# An antibody Fv against a Neisseriaceae HMA domain-containing protein

Target sequence: MSQSKMTITGLSNKADADKVAENTASVVGVKFVNVNYEQGFAIITHGDDFDAEAFKAAVNNLGFTAA

Starting Fv: VH: QVQLPESGPRLVKPSETLSLTCSVSGESISSSKVEWTWIRQHPGKGLEWIGNIFDSENPDYSPSLKTRLTISIDTSKNQFYLRLNSATAADTAVYYCARNGFIYDPDDGQNAYDVVWGQGTTVTVSS VL: DIVMTQSPLSLPVTPGEPASISCRSSQSLDDSNITGDLDWYLQKPGQSPQLLIYLIDLRASGVPDRFSGSGSGTYFTLKISRVEAEDVGVYYCMQESPSTNTFGQGTKVEIK

Predicted starting complex, target first:
């Protein structure tokens, strides 16, 4: 497994972090998502088939901004 | 707190199988989204990654050990295992098990990434 | 295989002074086929190793802010802004890719 960091802006509280984690868990290659709403990033545990663009799209569809 | 004691025979004869157990306490392997890892350290040398396994799925092995190596989980016993076939004196080392993943940090109220190590067990491969 | 090469291998330090350890990978960790991560560990005398830095520059829980990591591609650095006596031990970098992990050979830090 490897890990990637993705910056997410627009997170205000734990409920926002939980929403991101729940709605990104099914993205191809994702094994686990930890979202730190206070520092504004996600750490994604993933395989070599990780679809980073699909991850970003899922975050953006929730009204947050992934970079 | 999660603890990871290693156990197994401390003396292994050449050509026999080196077998170690990591007993996990403080969390359930079946519900954890973490890597369960074996590392070794030869006498007077640095750390060598052996392999890991994520939630009972396909293990990843060091290329140099892959042909002799099996890592597995038993969720009912909350343990994971190392088997290294055809042991030689070059396999003499301190063996560590480890947990790579997020741990709840009560001070922050959030999960923090960490690696929890066992205390290590010395295995000697000798006649 | 990705080989991790540390420099220096031995680092005598004076408490209160800065220290720097480098780690070089044989292949870029940014390569799309690698997608690698870089961690730093400390093994204090007589102890199991402990995580200091993960994902190049993130401090693990409880790690003092005098430790910092940086780098990209093939070259990575661990810095200690002001060395303390408790910082002695062997420091390892480790690359973490989806299918393999590789430690550097270690840097022994000791008080001179």

The site on this HMA domain-containing protein centred on its N-terminal M1 and the strands holding S2–M6, K31–N36, F41, I43 and T45. Loop residues Y37, E38, D48 and F50 lay around it, along with A52, E53 and K56 on a helix.

All structures here were computer models, and the binding outcomes were predicted from them rather than measured. Binder residues are labelled VH or VL and numbered sequentially along each chain. Each trial was compared with the parent sequence, the best design up to that point.

## The light-chain loops and the target's first strand

The first trial, VL S99D in CDR-L3, was predicted to leave binding about the same. Neither serine nor aspartate held a steady target contact, and VL E96 lost a backbone hydrogen bond to target S2. The edit was dropped.

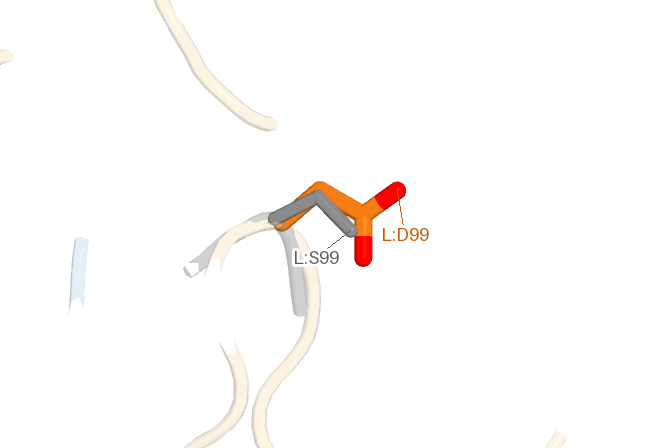
VL S99D, with no target residue near enough to draw; close-ups show old side chains in gray, new ones in orange and target residues in blue. Throughout, dashed lines are the polar contacts of just the one model drawn; the text counts only contacts that most of the models share.

VL D31K/D37A, both in CDR-L1, was predicted to boost binding and became the parent sequence. Position 31 had no steady contact before or after, and position 37 only grazed target S2 and Q3. Elsewhere, VL I34 gained packing against target F50 and VH D60 a hydrogen bond to the target M1 backbone, while VL T35 lost its bond to target S2. Removing two negative charges may have let the loop settle differently, but neither edit could be credited alone.

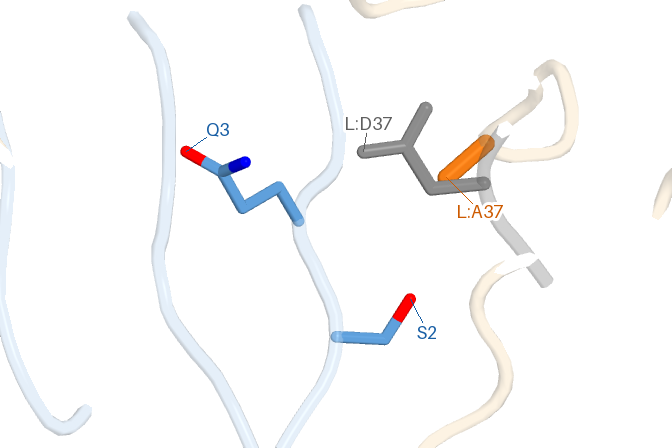
VL D37A beside target S2 and Q3.

## The sheet face and its edges

With VH F102L/VL N33R, the modelled interaction got much weaker, and the pair was discarded. VH F102, in CDR-H3, had lain across target F32, N34 and I43; the smaller leucine no longer reached I43. VL R33 exchanged asparagine's faint contacts with target E53 and K56 for one with F50, and VH D108 came near the like-charged target E38. Lost packing and repulsion may both have contributed.

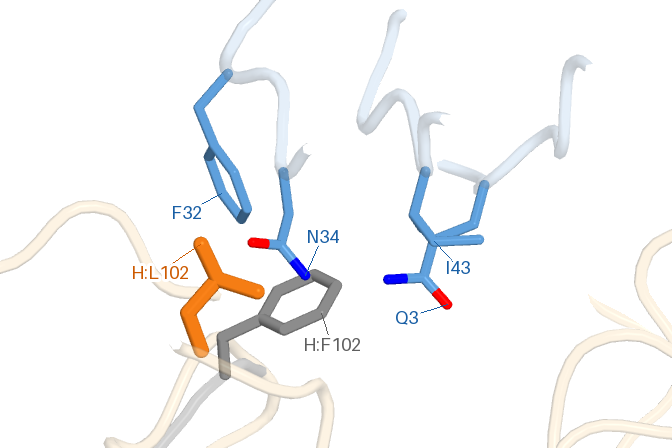
VH F102L with target Q3, F32, N34 and I43.

VH F54P, in CDR-H2, ranked worse and was not kept. The phenylalanine had packed against target M1 and K31, whereas proline only brushed K31. A new salt bridge from VH D55 to target K31 did not make up the difference. Lost packing or proline's constraint on the backbone could have been responsible.

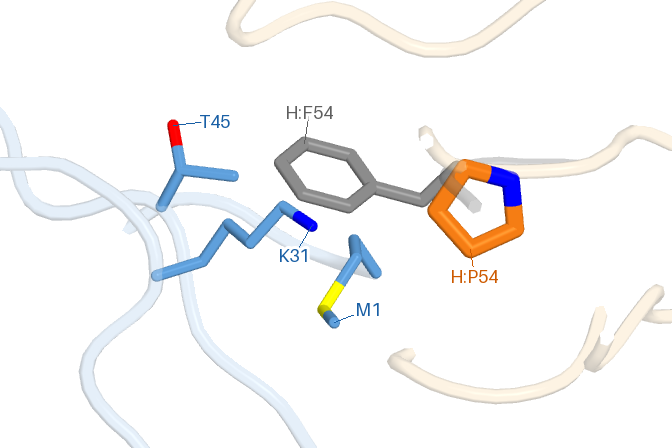
VH F54P near target M1, K31 and T45.

VL N33E/D57M was predicted to diminish binding, so the parent sequence stayed. VL E33 formed a salt bridge with target K56, but methionine at CDR-L2 position 57 gave up the one with target K5. The two bridges may have been unequal in value, although the paired edits left the cause open.

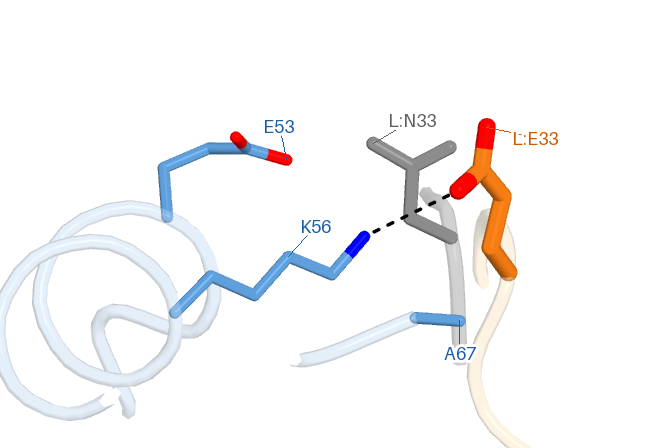
VL N33E with target E53, K56 and A67.

VH F102P/VL I34V was predicted to destabilize the complex and was set aside. Both edits shrank a hydrophobic side chain. Of the phenylalanine's partners, proline kept only target F32, while valine held target S4 and F50 but lost A52. VH D108 again approached target E38. New hydrogen bonds from VH Q110 to target N36 and the Y37 backbone apparently could not compensate.

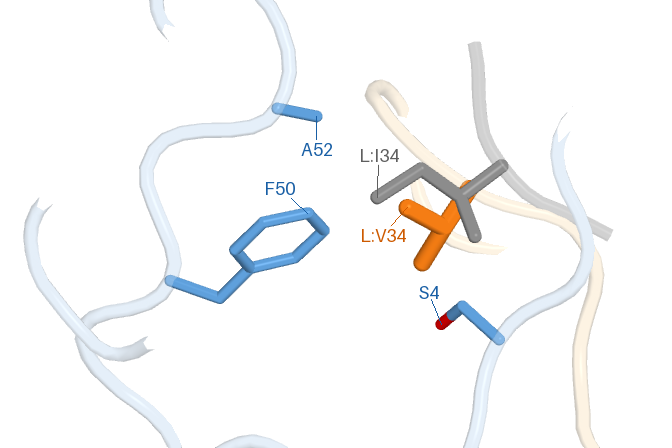
VL I34V against target S4, F50 and A52.

## Around target M1 and Q3

VH Y113D, in CDR-H3, made little difference to the ranking and was not adopted. The tyrosine had packed against and hydrogen-bonded to target Q3, which aspartate scarcely reached. VH F102 lost target N34 but picked up M1 and Q3, perhaps covering for the missing ring.

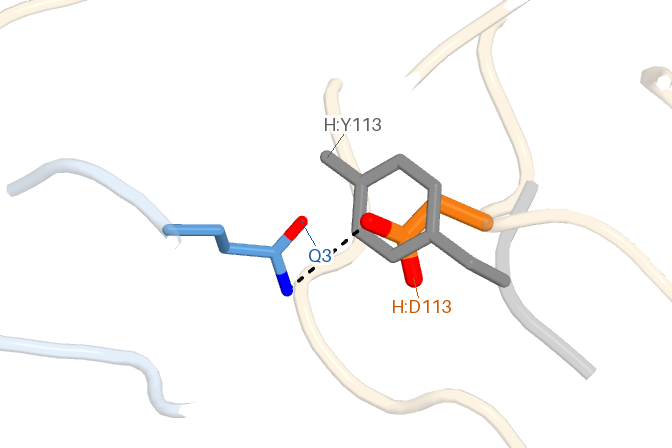
VH Y113D next to target Q3.

VH E35Y, in CDR-H1, was predicted to bind better and was carried forward. Glutamate had touched target M1 and hydrogen-bonded to its backbone. Tyrosine gave up that bond but packed against target M1, F32 and T45 together. This largely nonpolar patch probably suited an aromatic ring better than a carboxylate, which is costly to strip of water. VH F54 also gained contact with target F32 as VH K33 lost it.

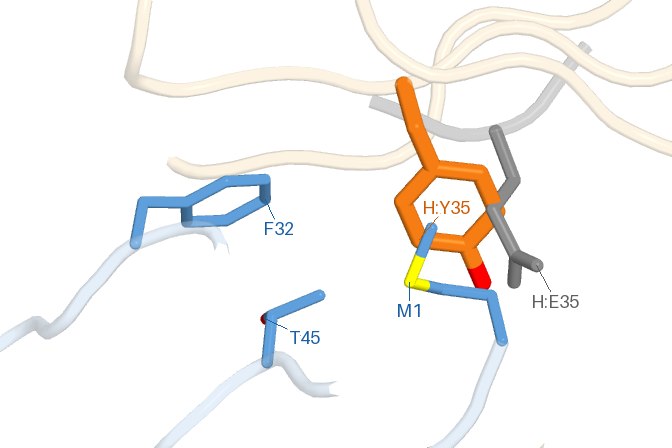
VH E35Y among target M1, F32 and T45.

VH Y113S/VL E96D ranked far worse and was rejected. Serine lost the packing on target Q3, while VL D96 kept glutamate's contacts with target S2. Farther away, VH Y35 and F54 both came off target F32, and VH E57 stopped packing on target K31. Since removing the tyrosine had been tolerated earlier, this wider rearrangement seemed a likelier explanation than the missing ring alone.

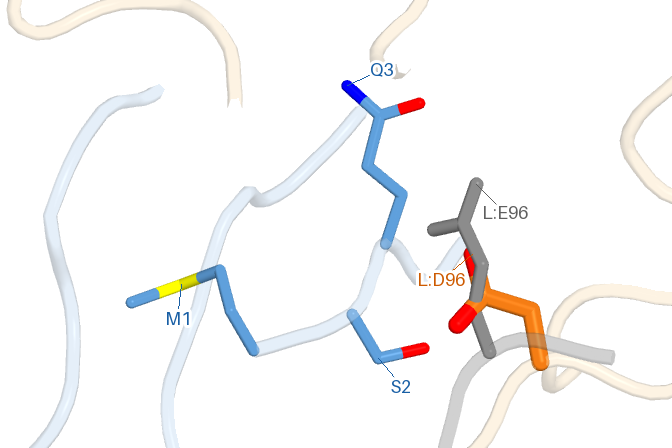
VL E96D with target M1, S2 and Q3.

The modelled interaction weakened with VH D60G/F102L, and neither edit was retained. Glycine removed a CDR-H2 hydrogen bond to the target M1 backbone, and leucine once more fell short of target I43. VH E57 also lost its salt bridge with target K31. The recurring loss at I43 suggested that the phenylalanine's reach mattered.

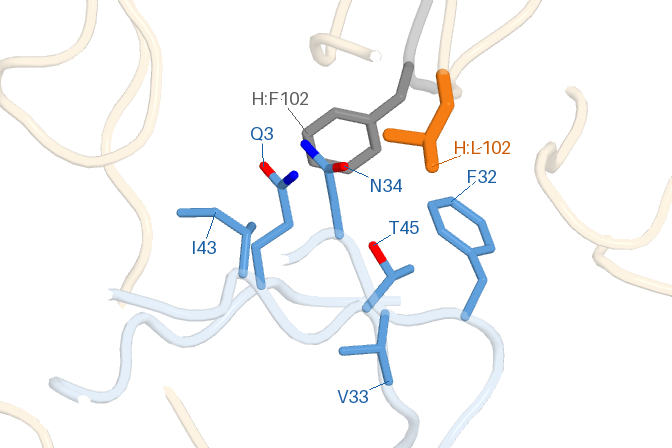
VH F102L over target F32, N34 and I43.

VL P98S, in CDR-L3, was predicted to stabilize the complex and entered the parent sequence. Proline had made a backbone hydrogen bond with target M1 and packed against S2, G47 and D48, whereas serine made only glancing contacts. The gains lay elsewhere: VH N52 packed on target M1 and bonded to its backbone, and VL T35 paired backbone to backbone with target K5. VL S99 now hydrogen-bonded to target M1, S2 and D48. Releasing proline's constraint plausibly let the loop reseat around the N-terminus.

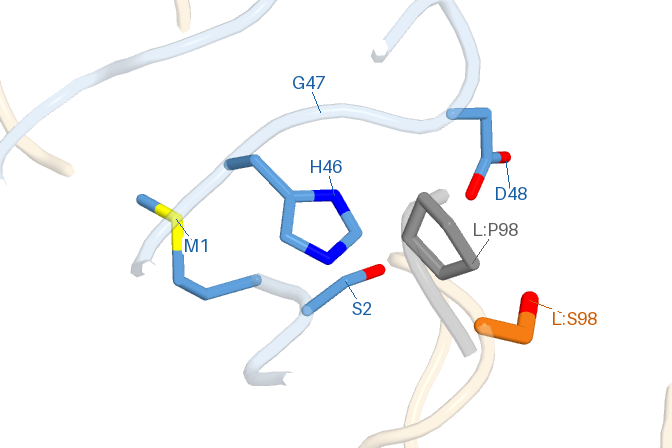
VL P98S near target M1, S2, G47 and D48.

VH D60Q left predicted binding essentially unchanged and was passed over. Glutamine lost the hydrogen bond to the target M1 backbone, while VL S98 gained a backbone bond to target S2. With other residues holding M1, the aspartate appeared dispensable.

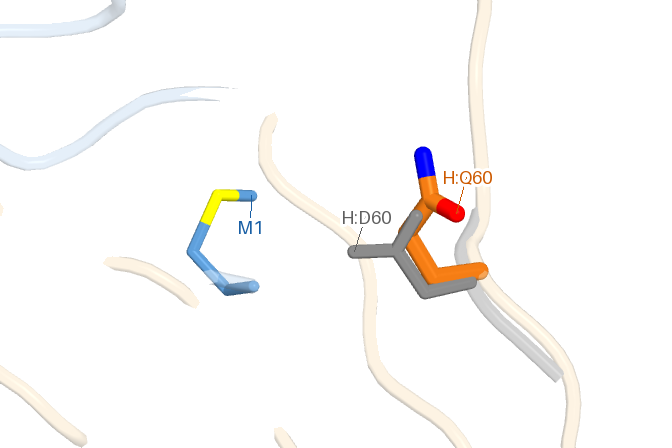
VH D60Q beside target M1.

## The rim of the site

VH F54G/VL S32T ranked level with the parent sequence, which stayed in place. Glycine lost the packing on target K31 and F32, and VL position 32 remained at the fringe of the helix. VL I34 gained contact with target M6, possibly an offset. Because the ring could be removed here, the earlier cost of VH F54P may have owed more to proline itself.

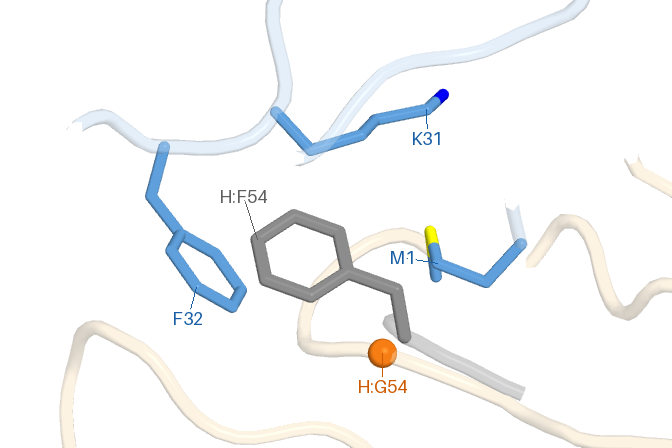
VH F54G with target M1, K31 and F32.

For VL L58R/S97A, the modelled interaction held steady, and the edits were left behind. Arginine preserved leucine's packing on target F41 and added a hydrogen bond to target Q39, but placed its positive charge near target K5. VL A97 lost a backbone hydrogen bond to target S2. These effects may have cancelled.

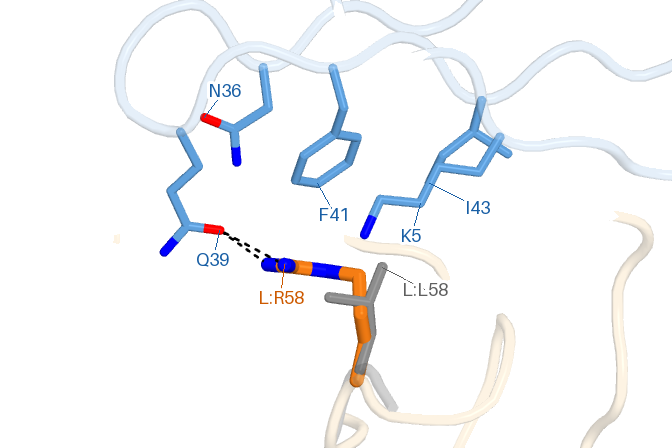
VL L58R with target K5, Q39 and F41.

VL D57P/S99R was predicted to bind about as well and was not taken up. Proline lost the salt bridge with target K5, so that bridge was not essential in this setting. Arginine kept serine's backbone bonds to target M1, S2 and D48, replacing a further hydrogen bond to D48 with packing. VL T35 and A37 lost their backbone pairing with the target, perhaps balanced by new contacts from VH Y113, VL L55 and VL L58.

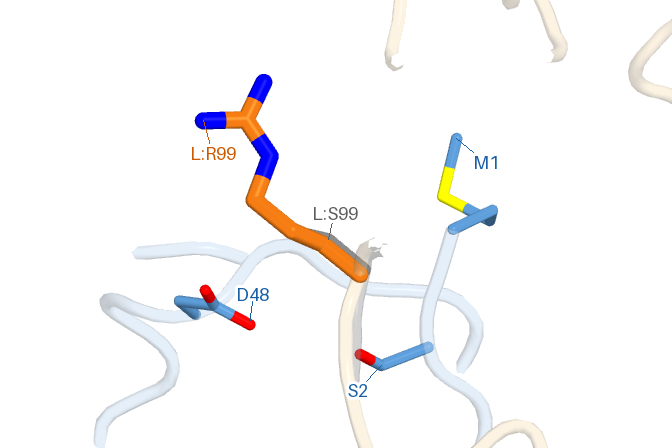
VL S99R with target M1, S2 and D48.

VH Q110N, in CDR-H3, produced no clear change in ranking and was omitted. The shorter amide exchanged packing on target N36 and Y37 for a hydrogen bond to target E38. VH D108 also drew near E38, where repulsion may have offset that bond.

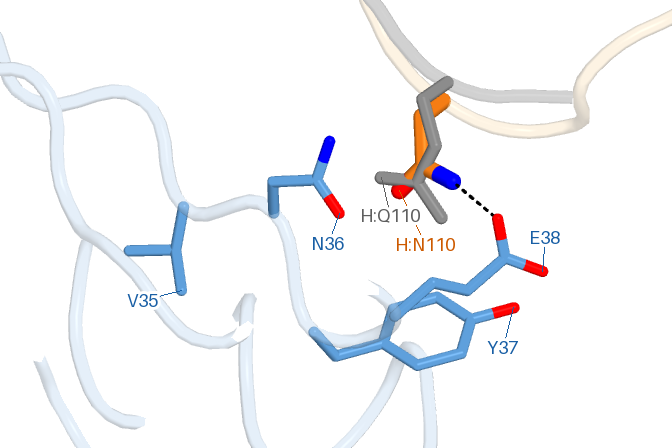
VH Q110N near target N36, Y37 and E38.

## What the target wants from a binder

The best design combined VH E35Y with VL D31K/D37A/P98S. It ranked far better than the starting Fv, and its interface was predicted with confidence.

Final Fv: VH: QVQLPESGPRLVKPSETLSLTCSVSGESISSSKVYWTWIRQHPGKGLEWIGNIFDSENPDYSPSLKTRLTISIDTSKNQFYLRLNSATAADTAVYYCARNGFIYDPDDGQNAYDVVWGQGTTVTVSS VL: DIVMTQSPLSLPVTPGEPASISCRSSQSLDKSNITGALDWYLQKPGQSPQLLIYLIDLRASGVPDRFSGSGSGTYFTLKISRVEAEDVGVYYCMQESSSTNTFGQGTKVEIK

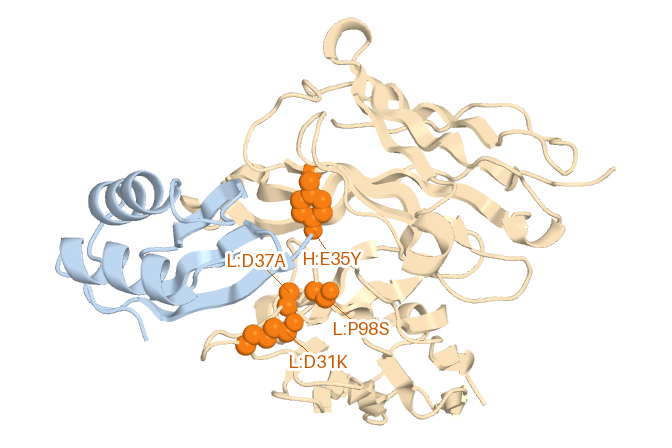
The whole final complex, with the target in pale blue, the binder in pale orange and side chains that differ from the start as orange spheres.

The predictions favor aromatic cover on the sheet face: tyrosine at VH 35 for target M1, F32 and T45, and phenylalanine at VH 102 for target F32, N34 and I43. Every smaller replacement at VH 102 lost I43 and ranked worse, though always alongside another edit. Isoleucine at VL 34 supplied hydrophobic contact with target S4 and F50.

Along target M1–K5, they favor loops able to form backbone hydrogen bonds, as at VL 35, 37, 96, 97 and 99, supported by VH N52. Serine was preferred to proline at VL 98, and the less acidic CDR-L1 with VL K31 and A37 was preferred as a pair.

VH D60, Q110 and Y113 each tolerated a substitution, and new salt bridges at the rim brought no predicted gain. The models argue against proline at VH 54, a return to glutamate at VH 35, and edits that pull the aromatic side chains away from target F32 and I43.